# Reading a minibinder's interface with an AIG2-like protein

The target is a gamma-glutamylcyclotransferase AIG2-like domain-containing protein from Polyangiaceae, possibly just one domain of it: MTTHEMVLFVYDNLMKGEEQHEWLATARPLGEATTTPEYALVDLGTTGALVQGGLVAVTGELYAIAPAALAALDVHRGHPILHRRAPIRLAGGQEAQAYLLSMEQAAGCRRVREGDWRKRRGAPGAVRARDNSPLVSWAKRRFDPPPR

The starting design is a 75-residue minibinder: SEEEKEKIQKDLLEYKKNVVKFLEEHPEIFTRKQVQQQIDIIEAVLERLDFVSEEIRKELEELLERLKKELEKKR

A model of the two together, with the target as the first chain:
């Protein structure tokens, strides 16, 4: 009997060749995949976020991941208070787990129009130079009322 | 909006459980940067969410103290 592995779709700095790929060191790669065109990809600085409710098919990678490694990623991504890990729909009709933001959380964030993290253009003047982490900056924004 | 506040408080408890479980099972895997990230998240929650029950606030403060000790170990 196999372990209770889950299938995780990653789309940002967790992908092969990207800054945080080491979090998937024990995971088994299952190849490249694309979501249905019901999502958006946003750029938070050093990390990205997948948002449901857009019009983009997002390109990424699938991994078979054991529960312990998935638990580590959950803590790293702040599940469920920052990103929420949930099922998503892939273009082939299957489901996978992915870390998501809501449209409200992603409001005002830069969109990666191509739906492919590797094709993002011109890093914005990111605030990370003063703040330690885009995730922390995003968390503070989530819990503040919008200034508008 | 009482439903939203209740959901957020449930999510905070789940987050705390995830962090505590990971610290207990794999304390050596957390890097200094990652521990600091969790500290920053919890401090933001405690500073900004005034509707959180005193019980949950105390649990988060206890976790915060534990994480600060972990940060010192990684120096």
């Amino acid at each position: 009997m196999t372990t209770h592995e889950m299938v995780l779709f990653v789309y940002d700095n967790l992908m092969k060749g990207e800054e945080q790929h080491e979090w998937l060191a024990t995971a088994r790669p299952l190849g490249e995949a694309t979501t249905t065109p019901e999502y958006a990809l946003v750029d938070l600085g050093t990390t990205g976020a997948l948002v449901q409710g857009g019009l983009v098919a997002v390109t990424g990678e699938l991994y078979a991941i054991a529960p312990a490694a998935l638990a580590a990623l959950d803590v790293h991504r702040g599940h469920p208070i920052l990103h929420r890990r949930a099922p998503i729909r892939l273009a082939g009709g299957q489901e996978a787990q992915a870390y998501l933001l809501s449209m409200e959380q992603a409001a005002g964030c830069r969109r990666v129009r191509e739906g492919d993290w590797r094709k993002r253009r011109g890093a914005p003047g990111a605030v990370r130079a003063r703040d330690n982490s885009p995730l922390v900056s995003w968390a503070k924004r989530r819990f503040d009322p919008p200034p508008r | 909006s009482e439903e939203e506040k209740e959901k957020i408080q449930k999510d905070l408890l789940e987050y705390k459980k995830n962090v505590v479980k990971f610290l207990e099972e794999h304390p050596e895997i957390f890097t200094r940067k990652q521990v600091q990230q969790q500290i920053d998240i919890i401090e933001a929650v405690l500073e900004r969410l005034d509707f959180v029950s005193e019980e949950i606030r105390k649990e988060l403060e206890e976790l915060l103290e534990r994480l600060k000790k972990e940060l010192e170990k990684k120096r």

The target's site includes a helix carrying Ala68, Ala72 and Val75, a loop from Gly78 to Leu82, and another helix running through Val136 and Phe143. The binder meets it with two helices and their connecting loop.

All structures and binding effects here are computed, and none has been tested experimentally. Each step changes binder residues in the best design so far, the incumbent.

## 1. Positions 15 and 22

Q: In the binder's first helix, Tyr15 rests on the target's Gly78 and Ile81, and Phe22 on its Ala72 and Val75. What follows from changing tyrosine 15 to asparagine and phenylalanine 22 to valine?

A: Predicted binding is much weaker, and the binder finds no reliable placement. Losing two rings probably removes considerable buried surface, though this step cannot apportion the blame.

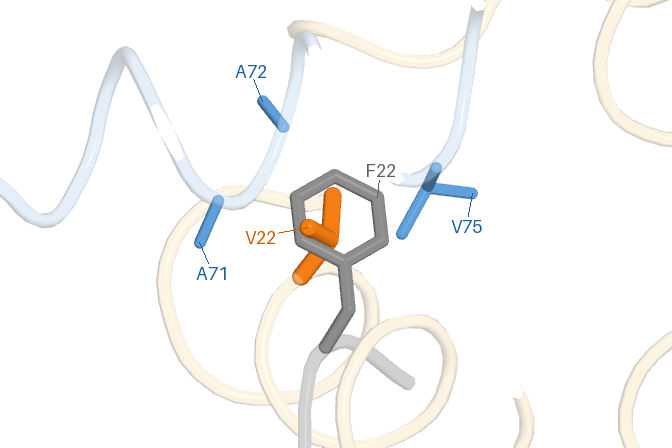
Phenylalanine 22 to valine near the target's Ala71, Ala72 and Val75, with the old side chain gray, the new one orange and target residues blue. Dashes in these pictures mark polar contacts in a single prediction; the text follows the consensus of the predictions, so the two can differ.

## 2. Positions 26 and 44

Q: His26, in the connecting loop, grazes the target's Ala68, while Ala44, in the second helix, has no steady partner. What about histidine 26 to glutamine with alanine 44 to leucine?

A: The pair is predicted to stabilize the complex and becomes the incumbent. Gln26 hydrogen-bonds to the target's Ala68 backbone, and Leu44 reaches its Ala139 and Lys140. Either gain could outweigh the loss of binder Gln37's bond to target His76.

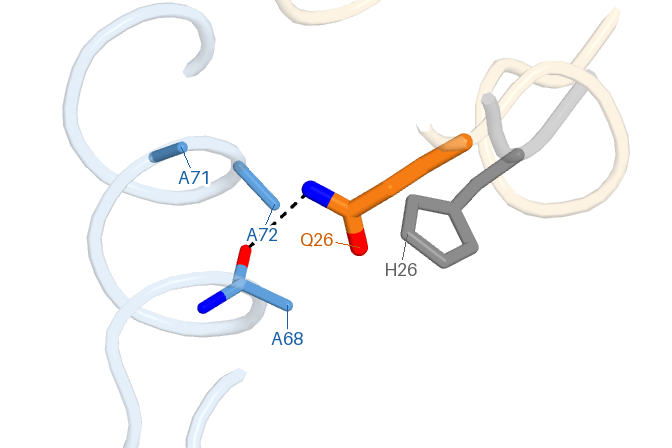
Histidine 26 to glutamine beside the target's Ala68, Ala71 and Ala72.

## 3. Position 40

Q: Asp40, in the second helix, lies against the target's Val136. Does aspartate 40 to glutamate matter?

A: Predicted binding is stronger, and the change is kept. Glu40 touches the same valine, so the contacts offer no explanation. Glutamate's greater preference for helices may contribute.

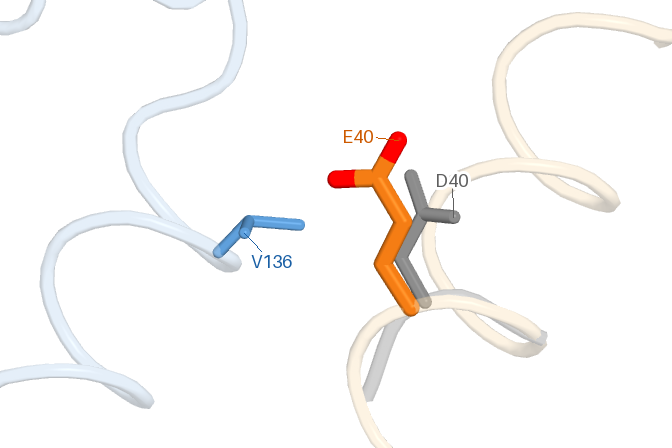
Aspartate 40 to glutamate beside the target's Val136.

## 4. Position 15

Q: Tyr15 covers the target's Gly78 and Ile81. How does tyrosine 15 to valine fare alone?

A: It is predicted to destabilize the complex greatly, leaving no dependable binding geometry. Valine is hydrophobic but, like asparagine, probably too short to cover the loop as a ring does.

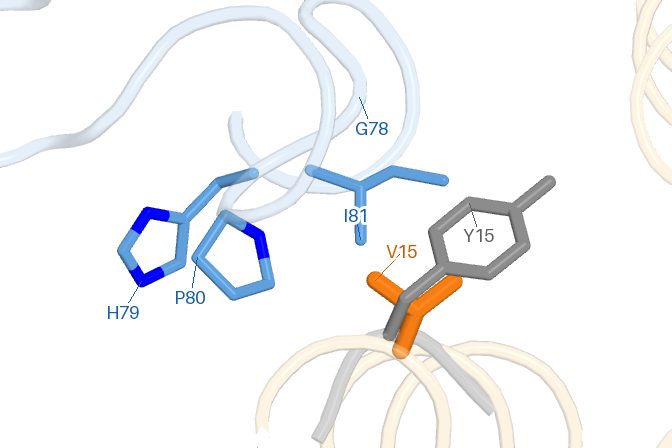
Tyrosine 15 to valine, overlaid on the earlier design's pose, with the target's Gly78, His79, Pro80 and Ile81.

## 5. Positions 38 and 45

Q: In the second helix, Gln38 contacts the target's Val75, and Val45 its Phe143. What comes of glutamine 38 to histidine with valine 45 to alanine?

A: Predicted binding is about the same, so the incumbent stays. His38 hydrogen-bonds to the target's Val75 backbone, as Gln38 does in the starting design. Ala45 still touches target Phe143, and added packing there by the binder's Ile41 and Arg48 may offset its smaller size.

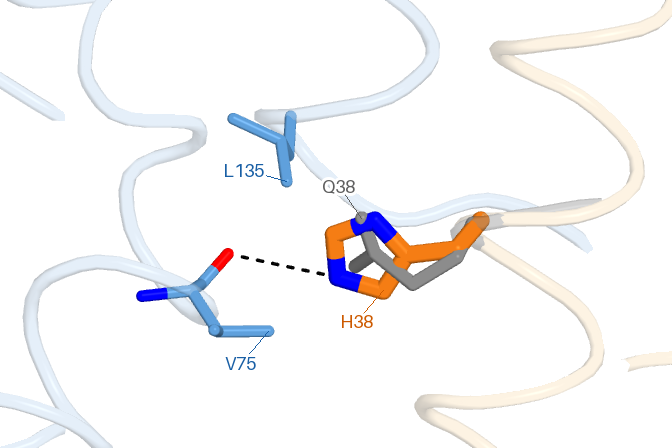
Glutamine 38 to histidine near the target's Val75 and Leu135.

## 6. Position 19

Q: Val19, in the first helix, meets the target's Val75. What does valine 19 to isoleucine do?

A: The predicted effect is negligible, and the change is dropped. Ile19 keeps the contact, so the extra carbon apparently fits without adding much. Elsewhere, the binder loses polar links to the target's Ser133 and Asp144.

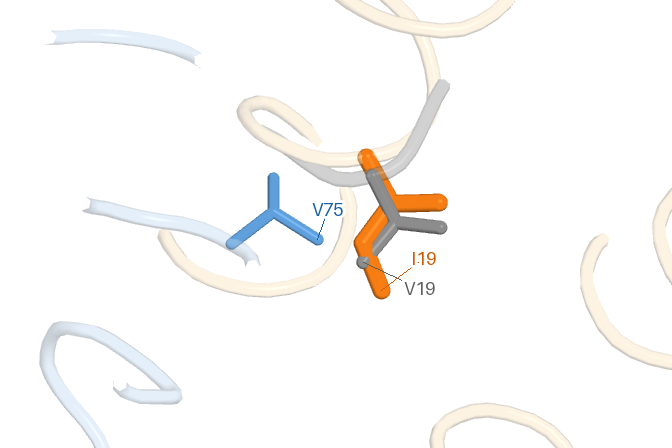
Valine 19 to isoleucine against the target's Val75.

## 7. Positions 12 and 44

Q: Leu12, in the first helix, sits on the target's Ile81, and Leu44 on its Ala139 and Lys140. What happens with leucine 12 to isoleucine and leucine 44 to lysine?

A: Predicted binding is weaker, and both leucines stay. Ile12 only brushes target Ile81, while Lys44 trades its predecessor's partners for target Phe143. Looser packing at either position, or a positive charge near target Lys140, could be responsible.

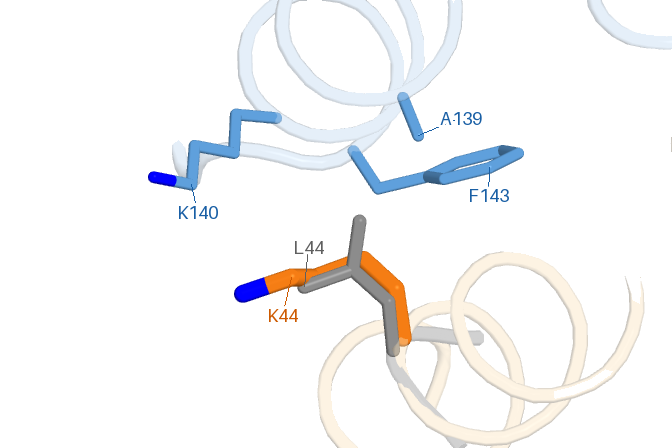
Leucine 44 to lysine near the target's Ala139, Lys140 and Phe143.

## 8. Position 18

Q: Asn18, in the first helix, hydrogen-bonds to the backbone of the target's His79. What is the effect of asparagine 18 to glutamine?

A: The change is predicted to destabilize the complex severely and is discarded. Gln18 keeps the bond, but the binder's Tyr15 loses target Gly78, and its Gln26 loses the bond to target Ala68. Accommodating the longer amide may disturb the fit elsewhere.

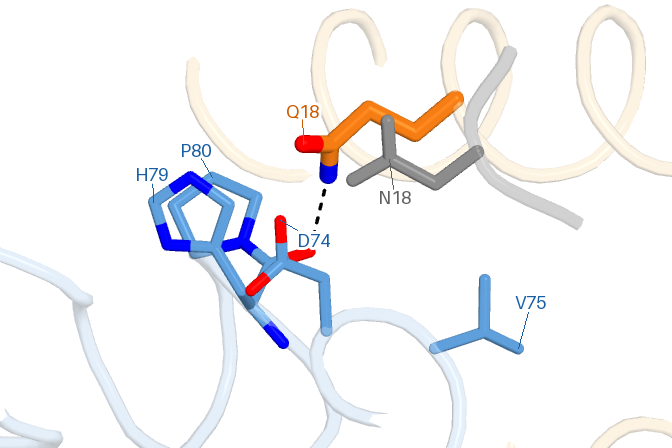
Asparagine 18 to glutamine with the target's Asp74, Val75, His79 and Pro80.

## 9. Position 18

Q: Starting again from Asn18 and its bond to the target's His79, what about asparagine 18 to serine?

A: Predicted binding is far weaker, so asparagine stays. Ser18 loses the bond and merely skims target Val75, while binder Ile41 leaves target Leu82. Together, serine and glutamine suggest that this position needs a polar group at just asparagine's reach.

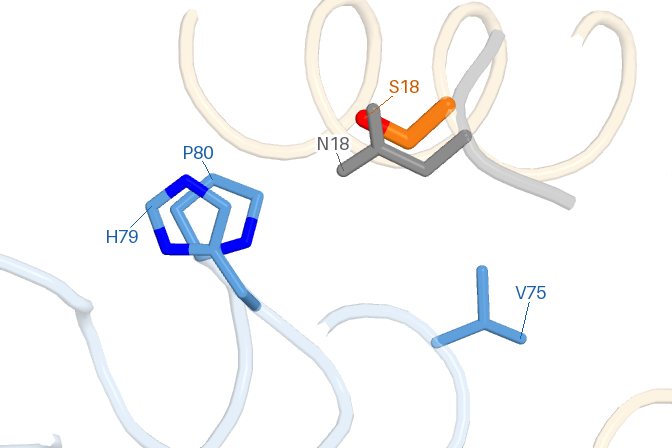
Asparagine 18 to serine near the target's Val75, His79 and Pro80.

## 10. Position 38

Q: Gln38 lies against the target's Val75. How does the complex respond to glutamine 38 to methionine?

A: Predicted binding is much weaker, and the incumbent holds. Met38 hardly reaches the valine, and the binder loses contact with the target's Ala68 and Trp23. Glutamine and histidine can donate a hydrogen bond to the valine's backbone and methionine cannot, which may be the difference.

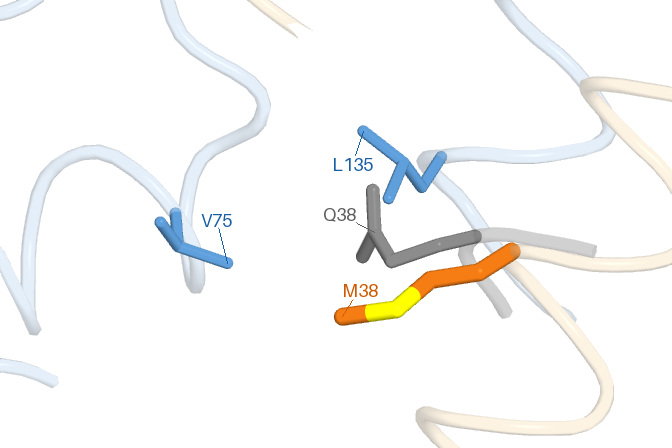
Glutamine 38 to methionine near the target's Val75 and Leu135.

## 11. Positions 22 and 29

Q: Phe22 covers the target's Ala72 and Val75, while Ile29, in the loop, makes no lasting target contact. What results from phenylalanine 22 to valine with isoleucine 29 to lysine?

A: Predicted binding is stronger, giving a new incumbent. Val22 keeps both partners and adds target Ala71, and Lys29 reaches target Ala72. A compact side chain may suit this alanine-rich surface, but the credit cannot be divided. Valine's acceptability here points to the loss of Tyr15 as the likely problem in step 1.

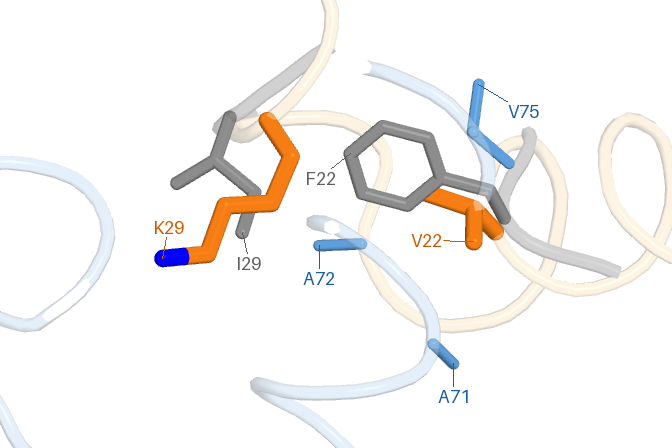
Phenylalanine 22 to valine and isoleucine 29 to lysine beside the target's Ala71, Ala72 and Val75.

## 12. Positions 14 and 48

Q: Glu14, in the first helix, touches the target's Pro80. Arg48, in the second, bonds to the target's Lys140 backbone, contacts its Phe143 and Pro145, and forms a salt bridge with its Asp144. What about glutamate 14 to tyrosine with arginine 48 to phenylalanine?

A: The pair is predicted to destabilize the complex and is not kept. Tyr14 contacts the target's His79 and Pro80, and Phe48 only its Ala139. The binder shifts, losing Asn18's backbone bond and Tyr15's contact with target Gly78. Either new ring might cause that displacement.

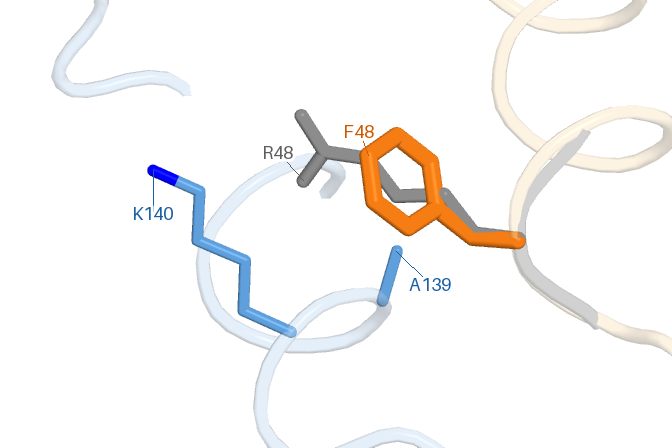
Arginine 48 to phenylalanine near the target's Ala139 and Lys140, with the old binder overlaid on the new pose.

## 13. Position 48

Q: Arg48 has partners from the target's Lys140 to Pro145. What does arginine 48 to glutamine do alone?

A: Predicted binding is essentially unchanged, and the incumbent remains. Gln48 only grazes the target's Phe143 and Asp144, so arginine's many contacts seem to contribute little overall, perhaps because water competes for them.

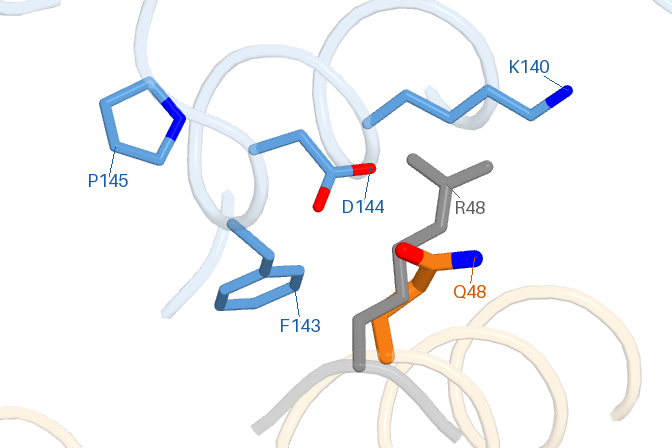
Arginine 48 to glutamine with the target's Lys140, Phe143, Asp144 and Pro145.

## 14. Positions 34 and 40

Q: In the second helix, Gln34 touches the target's Trp23, and Glu40 its Val136. What follows from glutamine 34 to serine with glutamate 40 to glutamine?

A: The prediction hardly moves, so neither is adopted. Ser34 has no regular partner, while Gln40 stays on target Val136. The tryptophan contact looks dispensable, and length may matter more than charge at position 40.

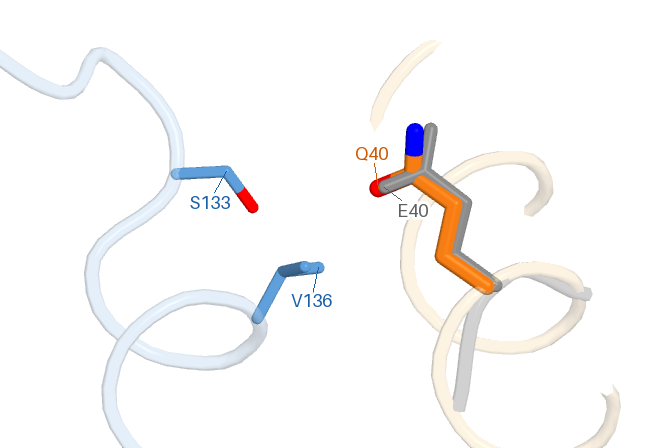
Glutamate 40 to glutamine near the target's Ser133 and Val136.

## 15. Positions 14 and 33

Q: Glu14 rests on the target's Pro80, and Lys33, in the second helix, hydrogen-bonds to its Asn132 backbone. How do glutamate 14 to tryptophan and lysine 33 to valine fare?

A: They are predicted to destabilize the complex sharply and are rejected. No credible docking emerges. Tryptophan may crowd the target loop, and valine cannot make lysine's bond, but neither change is tested alone.

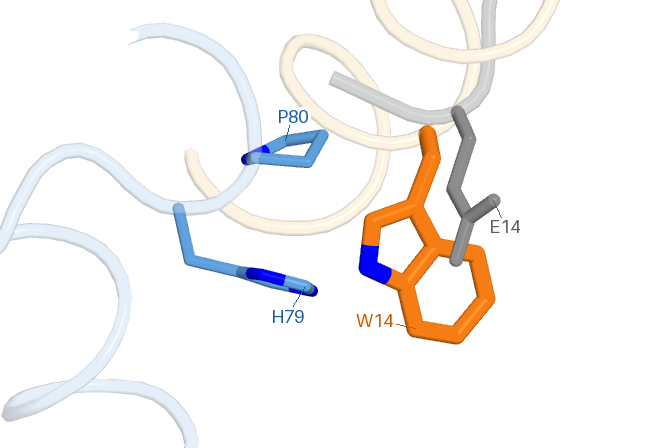
Glutamate 14 to tryptophan beside the target's His79 and Pro80.

## 16. Position 48

Q: Arg48 pairs with the target's Asp144 and bonds to its Lys140 backbone. What about arginine 48 to lysine?

A: Predicted binding stays level, and arginine is retained. Lys48 preserves the salt bridge and the contact with target Phe143 but loses the backbone bond, again suggesting a tolerant position.

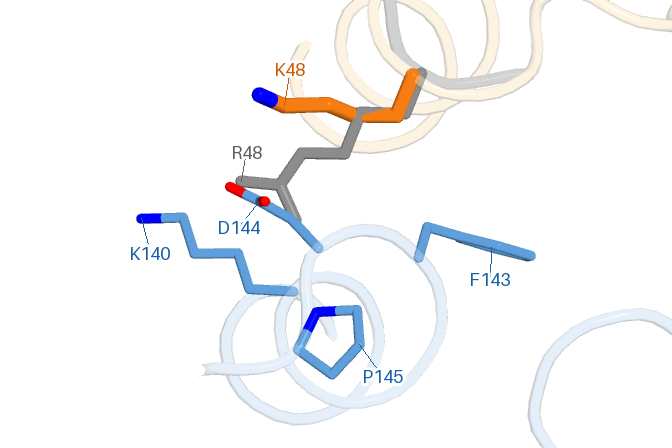
Arginine 48 to lysine with the target's Lys140, Phe143, Asp144 and Pro145.

## 17. Positions 45 and 48

Q: Val45 and Arg48 both touch the target's Phe143. What comes of valine 45 to proline with arginine 48 to methionine?

A: Predicted binding is comparable, and the incumbent stands. Pro45 keeps the contact, while Met48 lies on target Lys140. Proline usually disrupts helices but may be tolerated this near the helix's end. A new salt bridge from binder Asp11 to target Arg142 could also compensate.

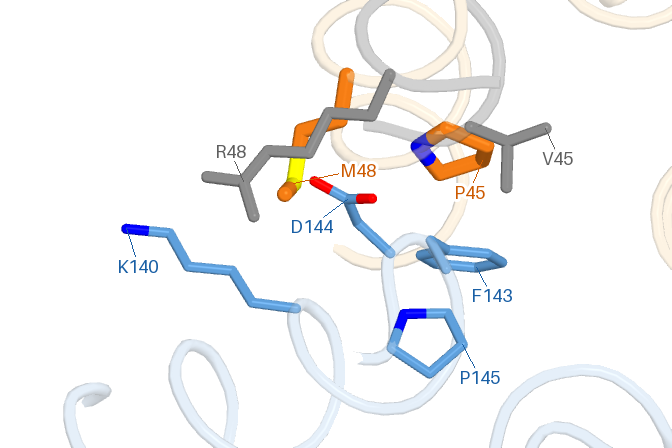
Arginine 48 to methionine and valine 45 to proline near the target's Lys140, Phe143, Asp144 and Pro145.

## What this target wants from a binder

The best design comes from step 11 and carries Val22, Gln26, Lys29, Glu40 and Leu44. Its interface is confidently modelled, and its predicted binding is much stronger than the starting design's.

Its sequence is: SEEEKEKIQKDLLEYKKNVVKVLEEQPEKFTRKQVQQQIEIIELVLERLDFVSEEIRKELEELLERLKKELEKKR

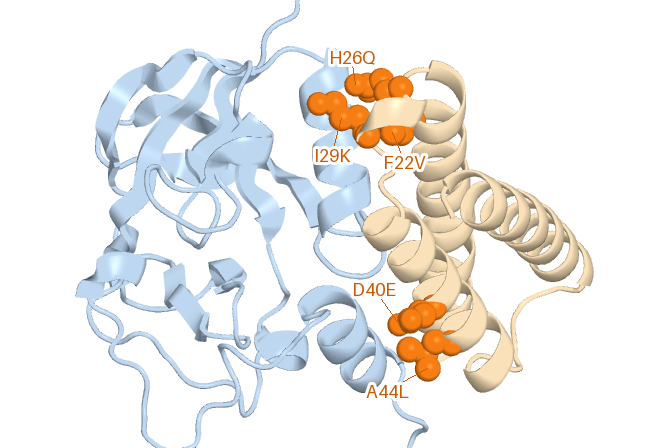
The final complex, with the target pale blue, the binder pale orange and side chains that differ from the start as orange spheres.

The predictions favor three binder anchors around the target's Val75 to Ile81: an aromatic Tyr15 over the loop, Asn18 bonded to the target's His79 backbone, and a hydrogen-bond donor at position 38 facing its Val75 backbone.

Around these, they favor glutamate over aspartate at binder position 40, Val22 with Lys29 against the target's alanines, and Gln26 with Leu44 at separate edges of the site. Those pairs are supported only as pairs. Binder positions 19, 34, 45 and 48 appear more forgiving.

The predictions argue against shrinking Tyr15, altering Asn18's length or placing methionine at 38. More tentatively, since these changes come with others, they discourage large rings at 14, phenylalanine at 48, and replacing Leu12, Lys33 or Leu44.